The target is ClpS from Candidatus Pelagibacterales, an adapter protein that delivers substrates to the ATP-dependent Clp protease. The site is a largely helical surface on which exposed leucines lie among charged and polar side chains, and the binder is a nanobody (VHH) of 120 residues. All structures and effects on binding described here are computed, not measured in a laboratory.

The target sequence is: MNNSFRFETNFNNPILYEVIFLNDQVTTIEFIIRVLKHIFNKEHKHALKLTRKIHEEGYGVVGSYIYEIAGQKELETSLMARDENFPLRVVIKIK

The starting nanobody is: QVQLVETGGGLVQAGGSLRLSCAASGNISSINVMGWFRQAPGKQRELVAAISRGGSTAYADSVKGRFTISRDNTKGSVYLQMNSLKPEDTAVYYCAALLSGGYLSDLVYWGRGTQVTVSS

Backbone model:
């Protein structure tokens, strides 16, 4: 990685942010599984479990990352959803 | 690998306009999202605008209506038209290319950055 990167944490405890998917009635299960596997590096069985959780509970935490990484994953996911005309909402909150 | 080169930064009076360009080279076919981030001294790098291969866009609230992102997928170039510039837009502007882990590991490529300075 040859680019500059700003660290927002001190070296005692890094601050982590949860990436959360919100359920909706349009975004397909197949899209959610694809995103979980490809953007969030989930193994297939885990992606299925998370997808069921999101559907049944209305939301699911799909990963925790430092601020910049959480933001990058949210951005990529949200734009991929819009390209396929899905209204998937992805939110970030401090853990 | 991907290389990103920004051009178009500079000094401009408040209310003025600038157009930033970012040329991507290398293995550009796998890049889904390109965009612009900015960092003012002492602040976190923040999203300014992003655009997907499919044309969907996202903008920071502070730039909506003033900035426009566009993309030429065949050239691998992304552009940022910045109108009605304010002193608070002063920052180093970085081009970025985001790749999902599905095709490659989680990679973000950054350009070297270009300074934009807006004088009052």
């Amino acid at each position: 990685m040859n680019n500059s990167f700003r660290f927002e944490t001190n070296f005692n405890n890094p601050i982590l942010y949860e990436v959360i998917f919100l359920n909706d009635q349009v975004t397909t299960i197949e899209f959610i599984i694809r995103v979980l596997k490809h953007i969030f590096n989930k193994e297939h069985k885990h992606a299925l479990k998370l997808t069921r959780k999101i559907h049944e509970e209305g939301y699911g935490v799909v990963g925790s990352y430092i601020y910049e990484i959480a933001g990058q994953k949210e951005l990529e996911t949200s734009l991929m959803a819009r390209d396929e005309n899905f209204p998937l909402r992805v939110v970030i909150k401090i853990k | 690998q991907v290389q990103l080169v920004e051009t178009g930064g500079g000094l401009v009076q408040a209310g003025g306009s600038l157009r930033l360009s970012c040329a991507a080279s290398g293995n550009i076919s796998s890049i889904n999202v390109m965009g612009w981030f900015r960092q003012a001294p002492g602040k976190q790098r923040e999203l300014v605008a992003a655009i997907s291969r499919g044309g969907s866009t996202a903008y920071a609230d502070s730039v909506k209506g003033r900035f426009t992102i566009s993309r030429d997928n065949t050239k691998g170039s992304v552009y940022l038209q910045m109108n009605s510039l304010k002193p608070e837009d002063t920052a180093v502007y970085y081009c970025a290319a985001l790749l999902s882990g599905g095709y490659l590991s989680d990679l973000v490529y950054w350009g070297r950055g270009t300074q934009v300075t807006v004088s009052s």

Numbering is sequential along each chain and follows no antibody scheme. At the start, the binder's Val33, Leu47, Ala50 and Ser52 together cover target Leu75, Glu76 and Leu79, while Ser52, Gly54 and Ser56 of its CDR2 loop hydrogen-bond to target Asp83. In CDR3, Leu98 and Val108 rest against target Gln72, the backbones of Ser100 and Gly101 bond to target Glu76 and His38, respectively, and Asp106 pairs with target Lys73. Framework Arg45 forms a salt bridge with target Glu68. Each design mutates the running best, initially this starting nanobody.

The binder bearing Leu99 to Ala, in CDR3, is predicted to engage the target more tightly than the starting design does. The leucine only grazes target Glu76, and the alanine makes no lasting contact, so the contacts do not explain the gain. This design becomes the running best.

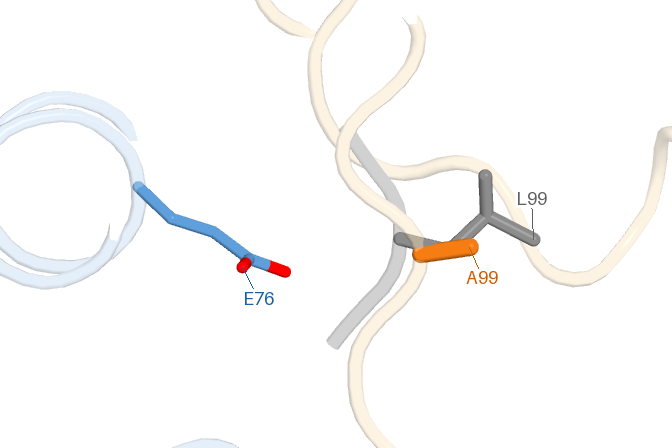
Leu99 to Ala beside target Glu76, with the old side chain in gray, the new one in orange and the target in blue. Throughout, dashed lines are the polar contacts of just the one model drawn; only those that persist from model to model count as bonds in the text.

After Ala58 to Arg, in CDR2, the binder is expected to bind far more tightly. The alanine scarcely reaches target Leu75 and Leu79, whereas the arginine lies against Leu75 and forms a salt bridge with target Glu74. Its long aliphatic stem and charged tip plausibly suit a leucine with an acidic neighbor. The pose shifts, bringing binder Asn32 against target Met80 and separating binder Arg45 from target Glu68. The mutation is carried forward.

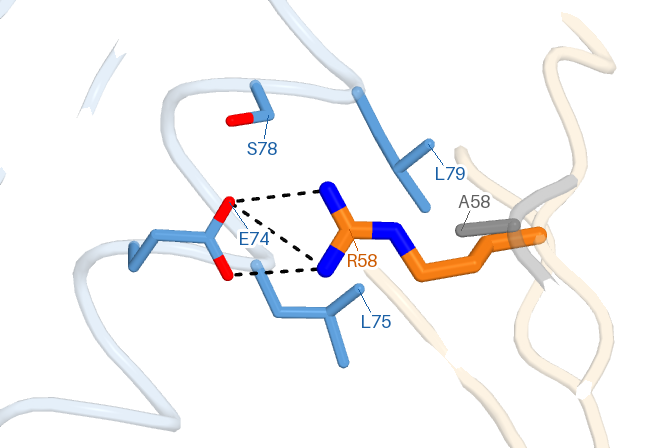
Ala58 to Arg with target Glu74, Leu75, Ser78 and Leu79.

For Val108 to Ser, in CDR3, predicted affinity is about level with the running best. Packing against target Gln72 gives way to a hydrogen bond with the same residue, apparently an even trade. Val108 is retained.

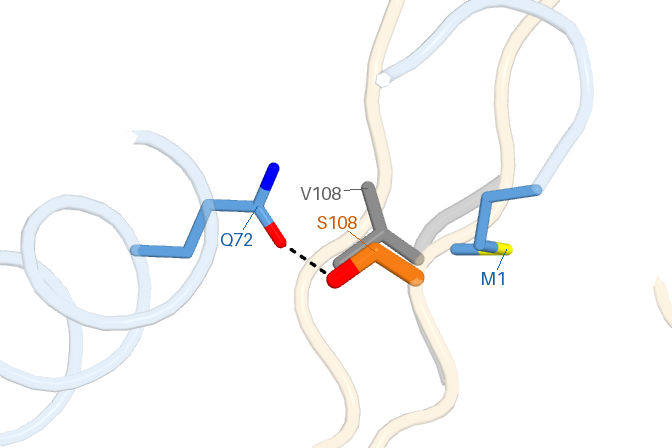
Val108 to Ser with target Met1 and Gln72.

Leu98 to Val, also in CDR3, is predicted to reduce binding. The leucine packs against target Gln72 and Glu76, but the shorter valine only brushes Glu76. Binder Leu47 also leaves target Leu75, and binder Ser100 loses its packing on target Ile39 and its backbone bond to Glu76. Reach at position 98 may therefore help to seat other residues, and the leucine stays.

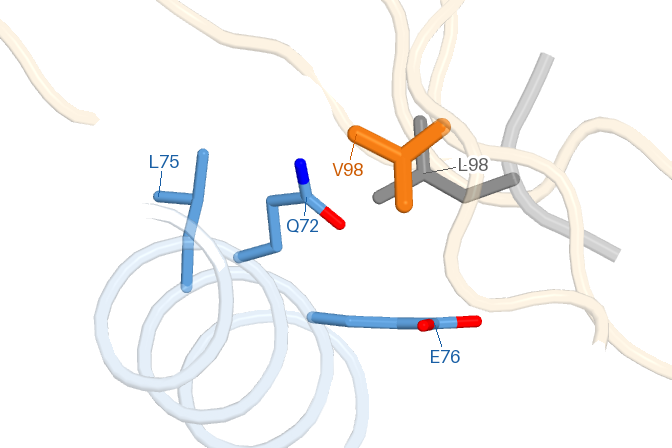
Leu98 to Val with target Gln72, Leu75 and Glu76.

After Leu98 to Ser, the modelled binder holds the target more loosely than the running best does. The serine touches and hydrogen-bonds to target Glu76 but gives up target Gln72. The pose moves, parting binder Asn32 from target Met80 and breaking the backbone bond from binder Ser100 to Glu76. A new polar contact seems not to replace the larger side chain's packing, and the mutation is dropped.

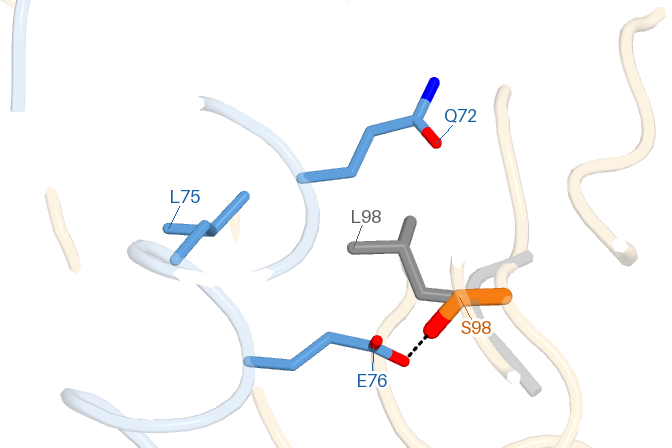
Leu98 to Ser with target Gln72, Leu75 and Glu76.

Against the running best, Gly54 to Val, in CDR2, loses heavily on predicted binding. The glycine backbone hydrogen-bonds to target Asp83, whereas the valine merely presses against that residue. In the shifted pose, binder Asn32 no longer packs against target Glu76 and Met80, nor binder Ser52 against target Leu79. Glycine, which is kept, probably permits a close approach to the carboxylate that a branched side chain obstructs.

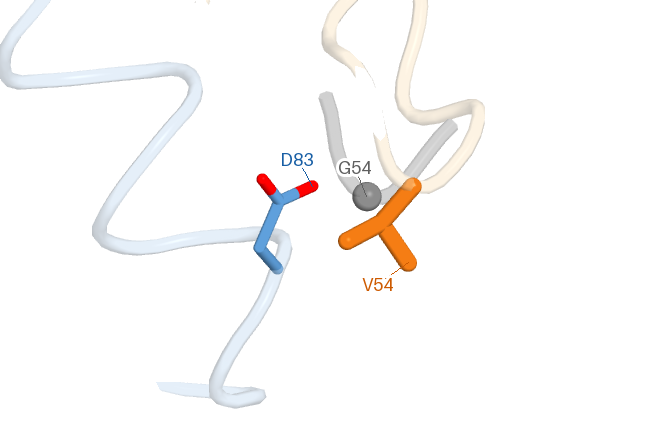
Gly54 to Val with target Asp83.

The binder bearing Leu98 to Met and Leu104 to Gly, both in CDR3, is predicted to engage the target more tightly than the running best does. The long, flexible methionine keeps the contacts with target Gln72 and Glu76 and also reaches target Leu75, while binder Ser100 gains a hydrogen bond to Gln72. Position 104 has no persistent target contact before or after. The contacts point toward the methionine, but neither mutation is tested alone, so the gain belongs to the pair. Both are carried forward.

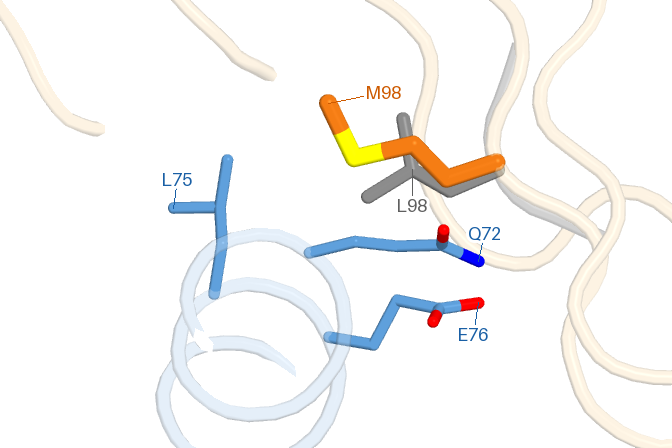
Leu98 to Met with target Gln72, Leu75 and Glu76.

After Ser56 to Gly, in CDR2, the binder is expected to bind more loosely. The serine packs against target Leu79 and uses its backbone and hydroxyl to bond with target Asp83, whereas glycine only skims both. Binder Ser100 and Val108 also lose their contacts with target Gln72. The salt bridge from binder Arg45 to target Glu68 returns but apparently cannot compensate, and Ser56 stays.

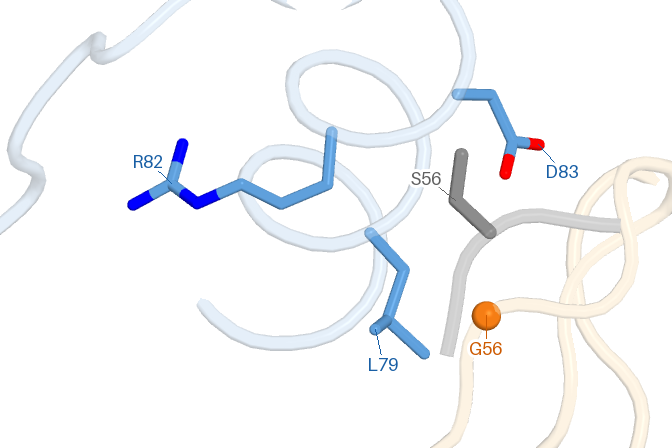
Ser56 to Gly with target Leu79, Arg82 and Asp83.

For Ser56 to Ala combined with Ser100 to Lys, in CDR3, predicted affinity falls sharply. The alanine packs against target Leu79, Arg82 and Asp83 and keeps its backbone bond to Asp83, but the hydroxyl's bonds are gone. The lysine trades contacts with target Ile39, Gln72 and Glu76 for a bond to the backbone of target His38, and brings positive charge close to target Lys73. Lost bonds and repulsion could both contribute, and neither mutation is kept.

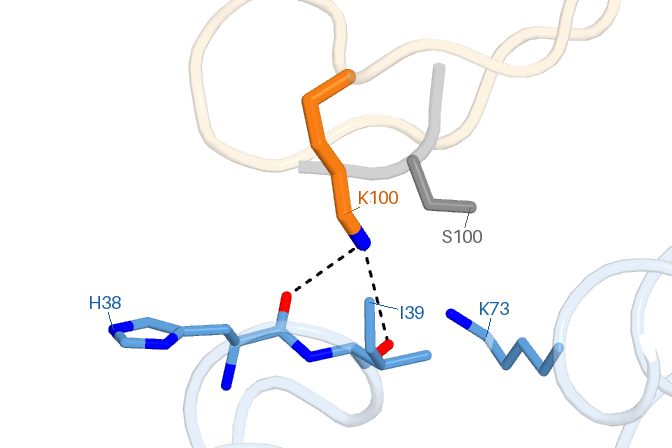
Ser100 to Lys with target His38, Ile39 and Lys73, the old binder superimposed on the new pose.

Thr57 to Pro, in CDR2, is predicted to reduce binding greatly. Both residues make only glancing contact with target Leu79, so the effect appears indirect. Binder Ser56 loses its packing on Leu79, and binder Ser100 loses its bond to target Gln72 and its backbone bond to target Glu76. Proline restricts the backbone and lacks an amide hydrogen, which may distort this segment. The threonine is retained.

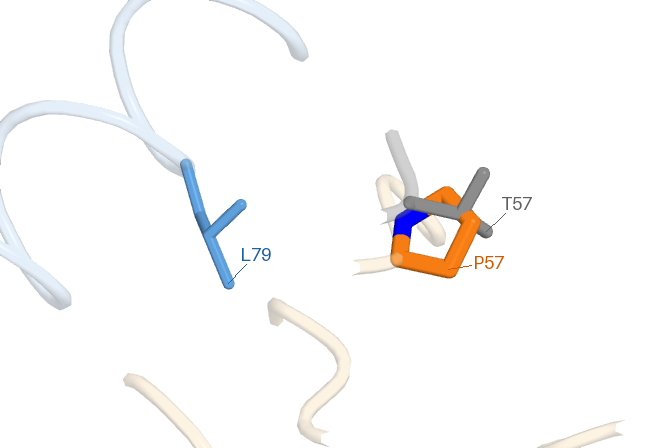
Thr57 to Pro with target Leu79.

After Arg58 to Ala, the modelled binder holds the target more loosely than the running best does. This reversion removes the salt bridge with target Glu74 and leaves only faint contact with target Leu75 and Leu79. The result supports a direct contribution from the arginine, which stays.

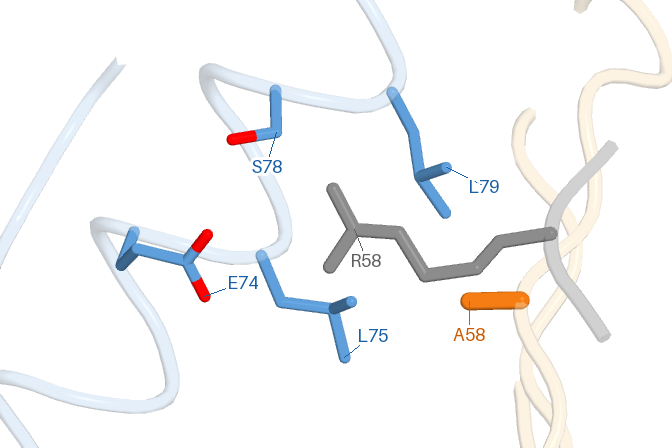
Arg58 to Ala with target Glu74, Leu75, Ser78 and Leu79.

Against the running best, Gly54 to Ile together with Ser100 to Tyr loses by a wide margin on predicted binding. The pose changes, and the isoleucine meets target Tyr67 instead of bonding to target Asp83. The tyrosine finds no stable partner, forfeiting target Ile39, Gln72 and Glu76. Packing is also lost between binder Asn32 and Glu76, and from binder Ser52 and Ser56 to target Leu79. Either bulky residue could be responsible, and both are discarded.

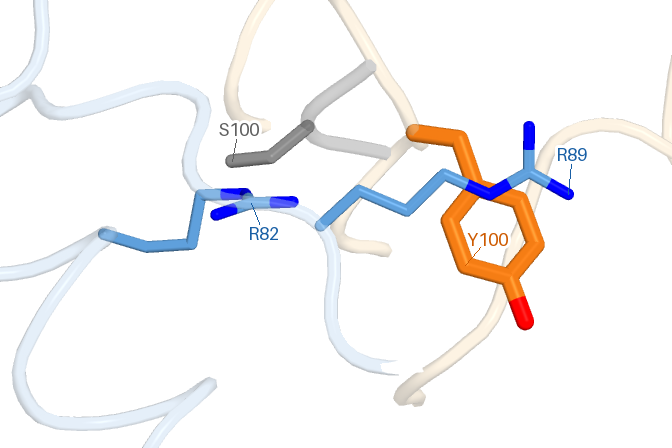
Ser100 to Tyr with target Arg82 and Arg89, the old binder superimposed on the new pose.

The binder bearing Gly101 to Leu, in CDR3, is predicted to engage the target less tightly than the running best does. The glycine by now only grazes target His38, and the leucine makes no consistent contact. Neighboring binder Ser100 loses its bond to target Gln72, suggesting that glycine helps the loop adopt a useful shape. The running best is unchanged.

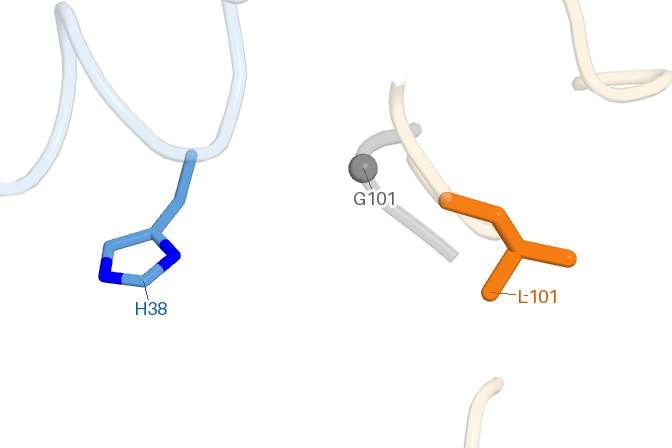
Gly101 to Leu with target His38.

After Asp106 to Ser, in CDR3, the binder is expected to bind more loosely. The salt bridge with target Lys73 gives way to marginal contact with that lysine and target Ile39. Binder Ser100 also loses its packing on Ile39, its bond to target Gln72 and its backbone bond to target Glu76. The charge pair may both attract the target and position the loop, and Asp106 is kept.

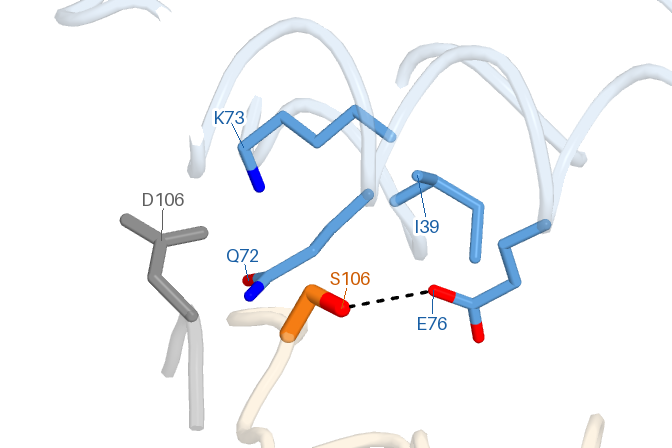
Asp106 to Ser with target Ile39, Gln72, Lys73 and Glu76.

For Arg58 to Asn combined with Gly101 to Arg, predicted affinity drops steeply. No reliable pose emerges, so the new contacts cannot be described. Asparagine lacks the charge and length with which arginine engages target Glu74 and Leu75, and position 101 loses glycine's flexibility, but their shares in the loss are unknown. Neither mutation is adopted.

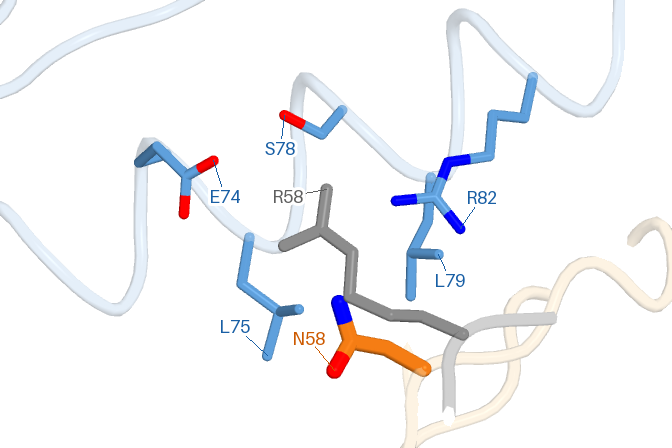
Arg58 to Asn with target Glu74, Leu75, Ser78, Leu79 and Arg82.

Ser56 to Ala together with Met98 to Gln is predicted to reduce binding greatly. The alanine retains target Leu79 and its backbone bond to target Asp83, again without the hydroxyl's bonds. The glutamine bonds to the backbone of target Gln72 but surrenders the packing across target Gln72, Leu75 and Glu76. The pose shifts, and binder Ser100 loses target Ile39, Gln72 and its backbone bond to Glu76. Length without hydrophobicity may not suffice at position 98, although the effects of the two mutations cannot be separated. Both are dropped.

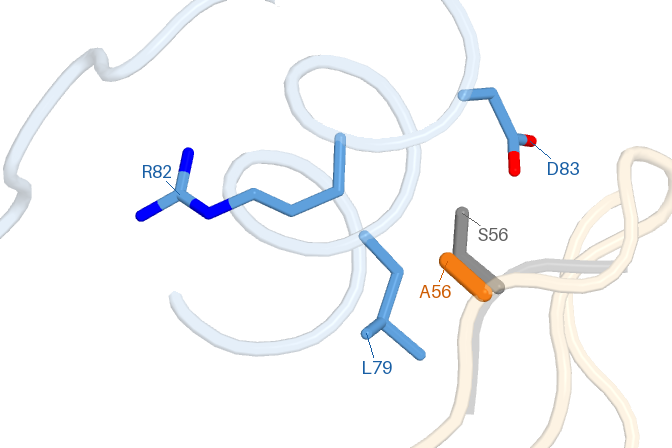
Ser56 to Ala with target Leu79, Arg82 and Asp83.

After Ala50 to Phe, in CDR2, the modelled binder holds the target far more loosely than the running best does. Both side chains rest on target Leu75, but with phenylalanine, binder Ser100 loses its contacts with target Ile39 and Gln72 and its backbone bond to target Glu76. The ring may act as a wedge where a methyl group fits, and the alanine stays.

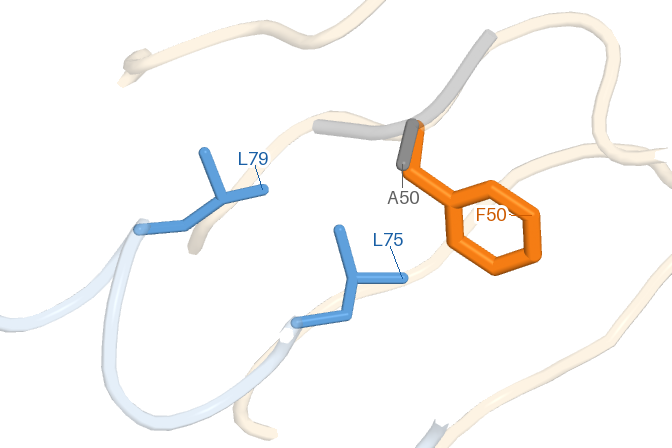
Ala50 to Phe with target Leu75 and Leu79.

Against the running best, Ser52 to Thr in CDR2 with Val108 to Glu in CDR3 loses heavily on predicted binding. The threonine preserves the serine's contacts with target Leu79 and Asp83 and adds packing on Asp83, while the glutamate replaces packing on target Gln72 with a hydrogen bond. The pose nevertheless moves, detaching binder Asn32 from target Glu76 and binder Val33 from Leu79. These CDR1 losses may explain the result, but they cannot be assigned to either mutation, and neither is kept.

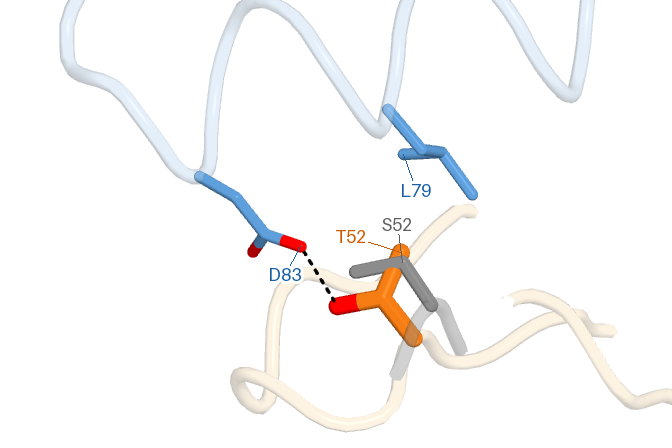
Ser52 to Thr with target Leu79 and Asp83.

The best design overall carries Ala58 to Arg, Leu98 to Met, Leu99 to Ala and Leu104 to Gly. It is predicted to bind far better than the starting nanobody, and its interface is modelled with confidence.

Its sequence is: QVQLVETGGGLVQAGGSLRLSCAASGNISSINVMGWFRQAPGKQRELVAAISRGGSTRYADSVKGRFTISRDNTKGSVYLQMNSLKPEDTAVYYCAAMASGGYGSDLVYWGRGTQVTVSS

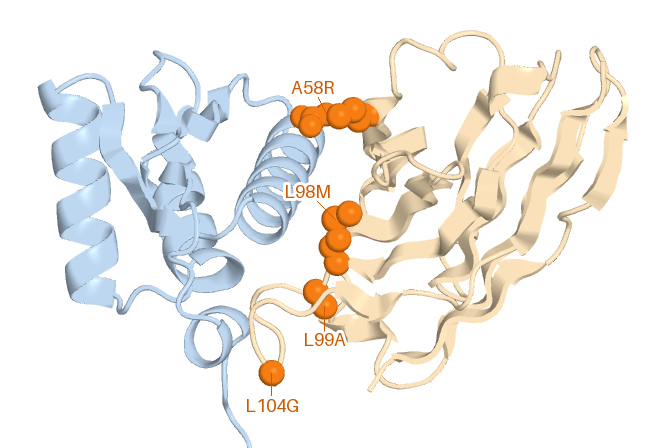
The whole final complex, with the target in pale blue, the binder in pale orange and the side chains that differ from the start as orange spheres.

The predictions favor a binder that covers target Leu75 and Leu79 while satisfying the polar residues around them. Binder Val33, Leu47 and a small Ala50 supply nonpolar cover. Binder position 58 is best served by a long cationic side chain that reaches target Glu74, position 106 by an acid facing target Lys73, and position 98 by a long hydrophobic residue lying across target Gln72, Leu75 and Glu76. Small binder residues carry much of the hydrogen bonding: Ser52, Gly54 and Ser56 surround target Asp83, and Ser100 engages target Gln72 and Glu76, the latter alongside binder Asn32. Binder position 108 accepts valine or serine, and position 99 does better with alanine than leucine.

In the binder, the predictions disfavor added bulk at positions 50, 54 and 101, proline at 57, short side chains at 98, and removal of the serine at 56 or the charges at 58 and 106. Large residues at 100 also fare poorly, although they appear only alongside other mutations. Many of the weaker designs disturb Ser100 from elsewhere in the binder, so a mutation should be judged by the contacts it preserves across the interface as well as by those it makes itself.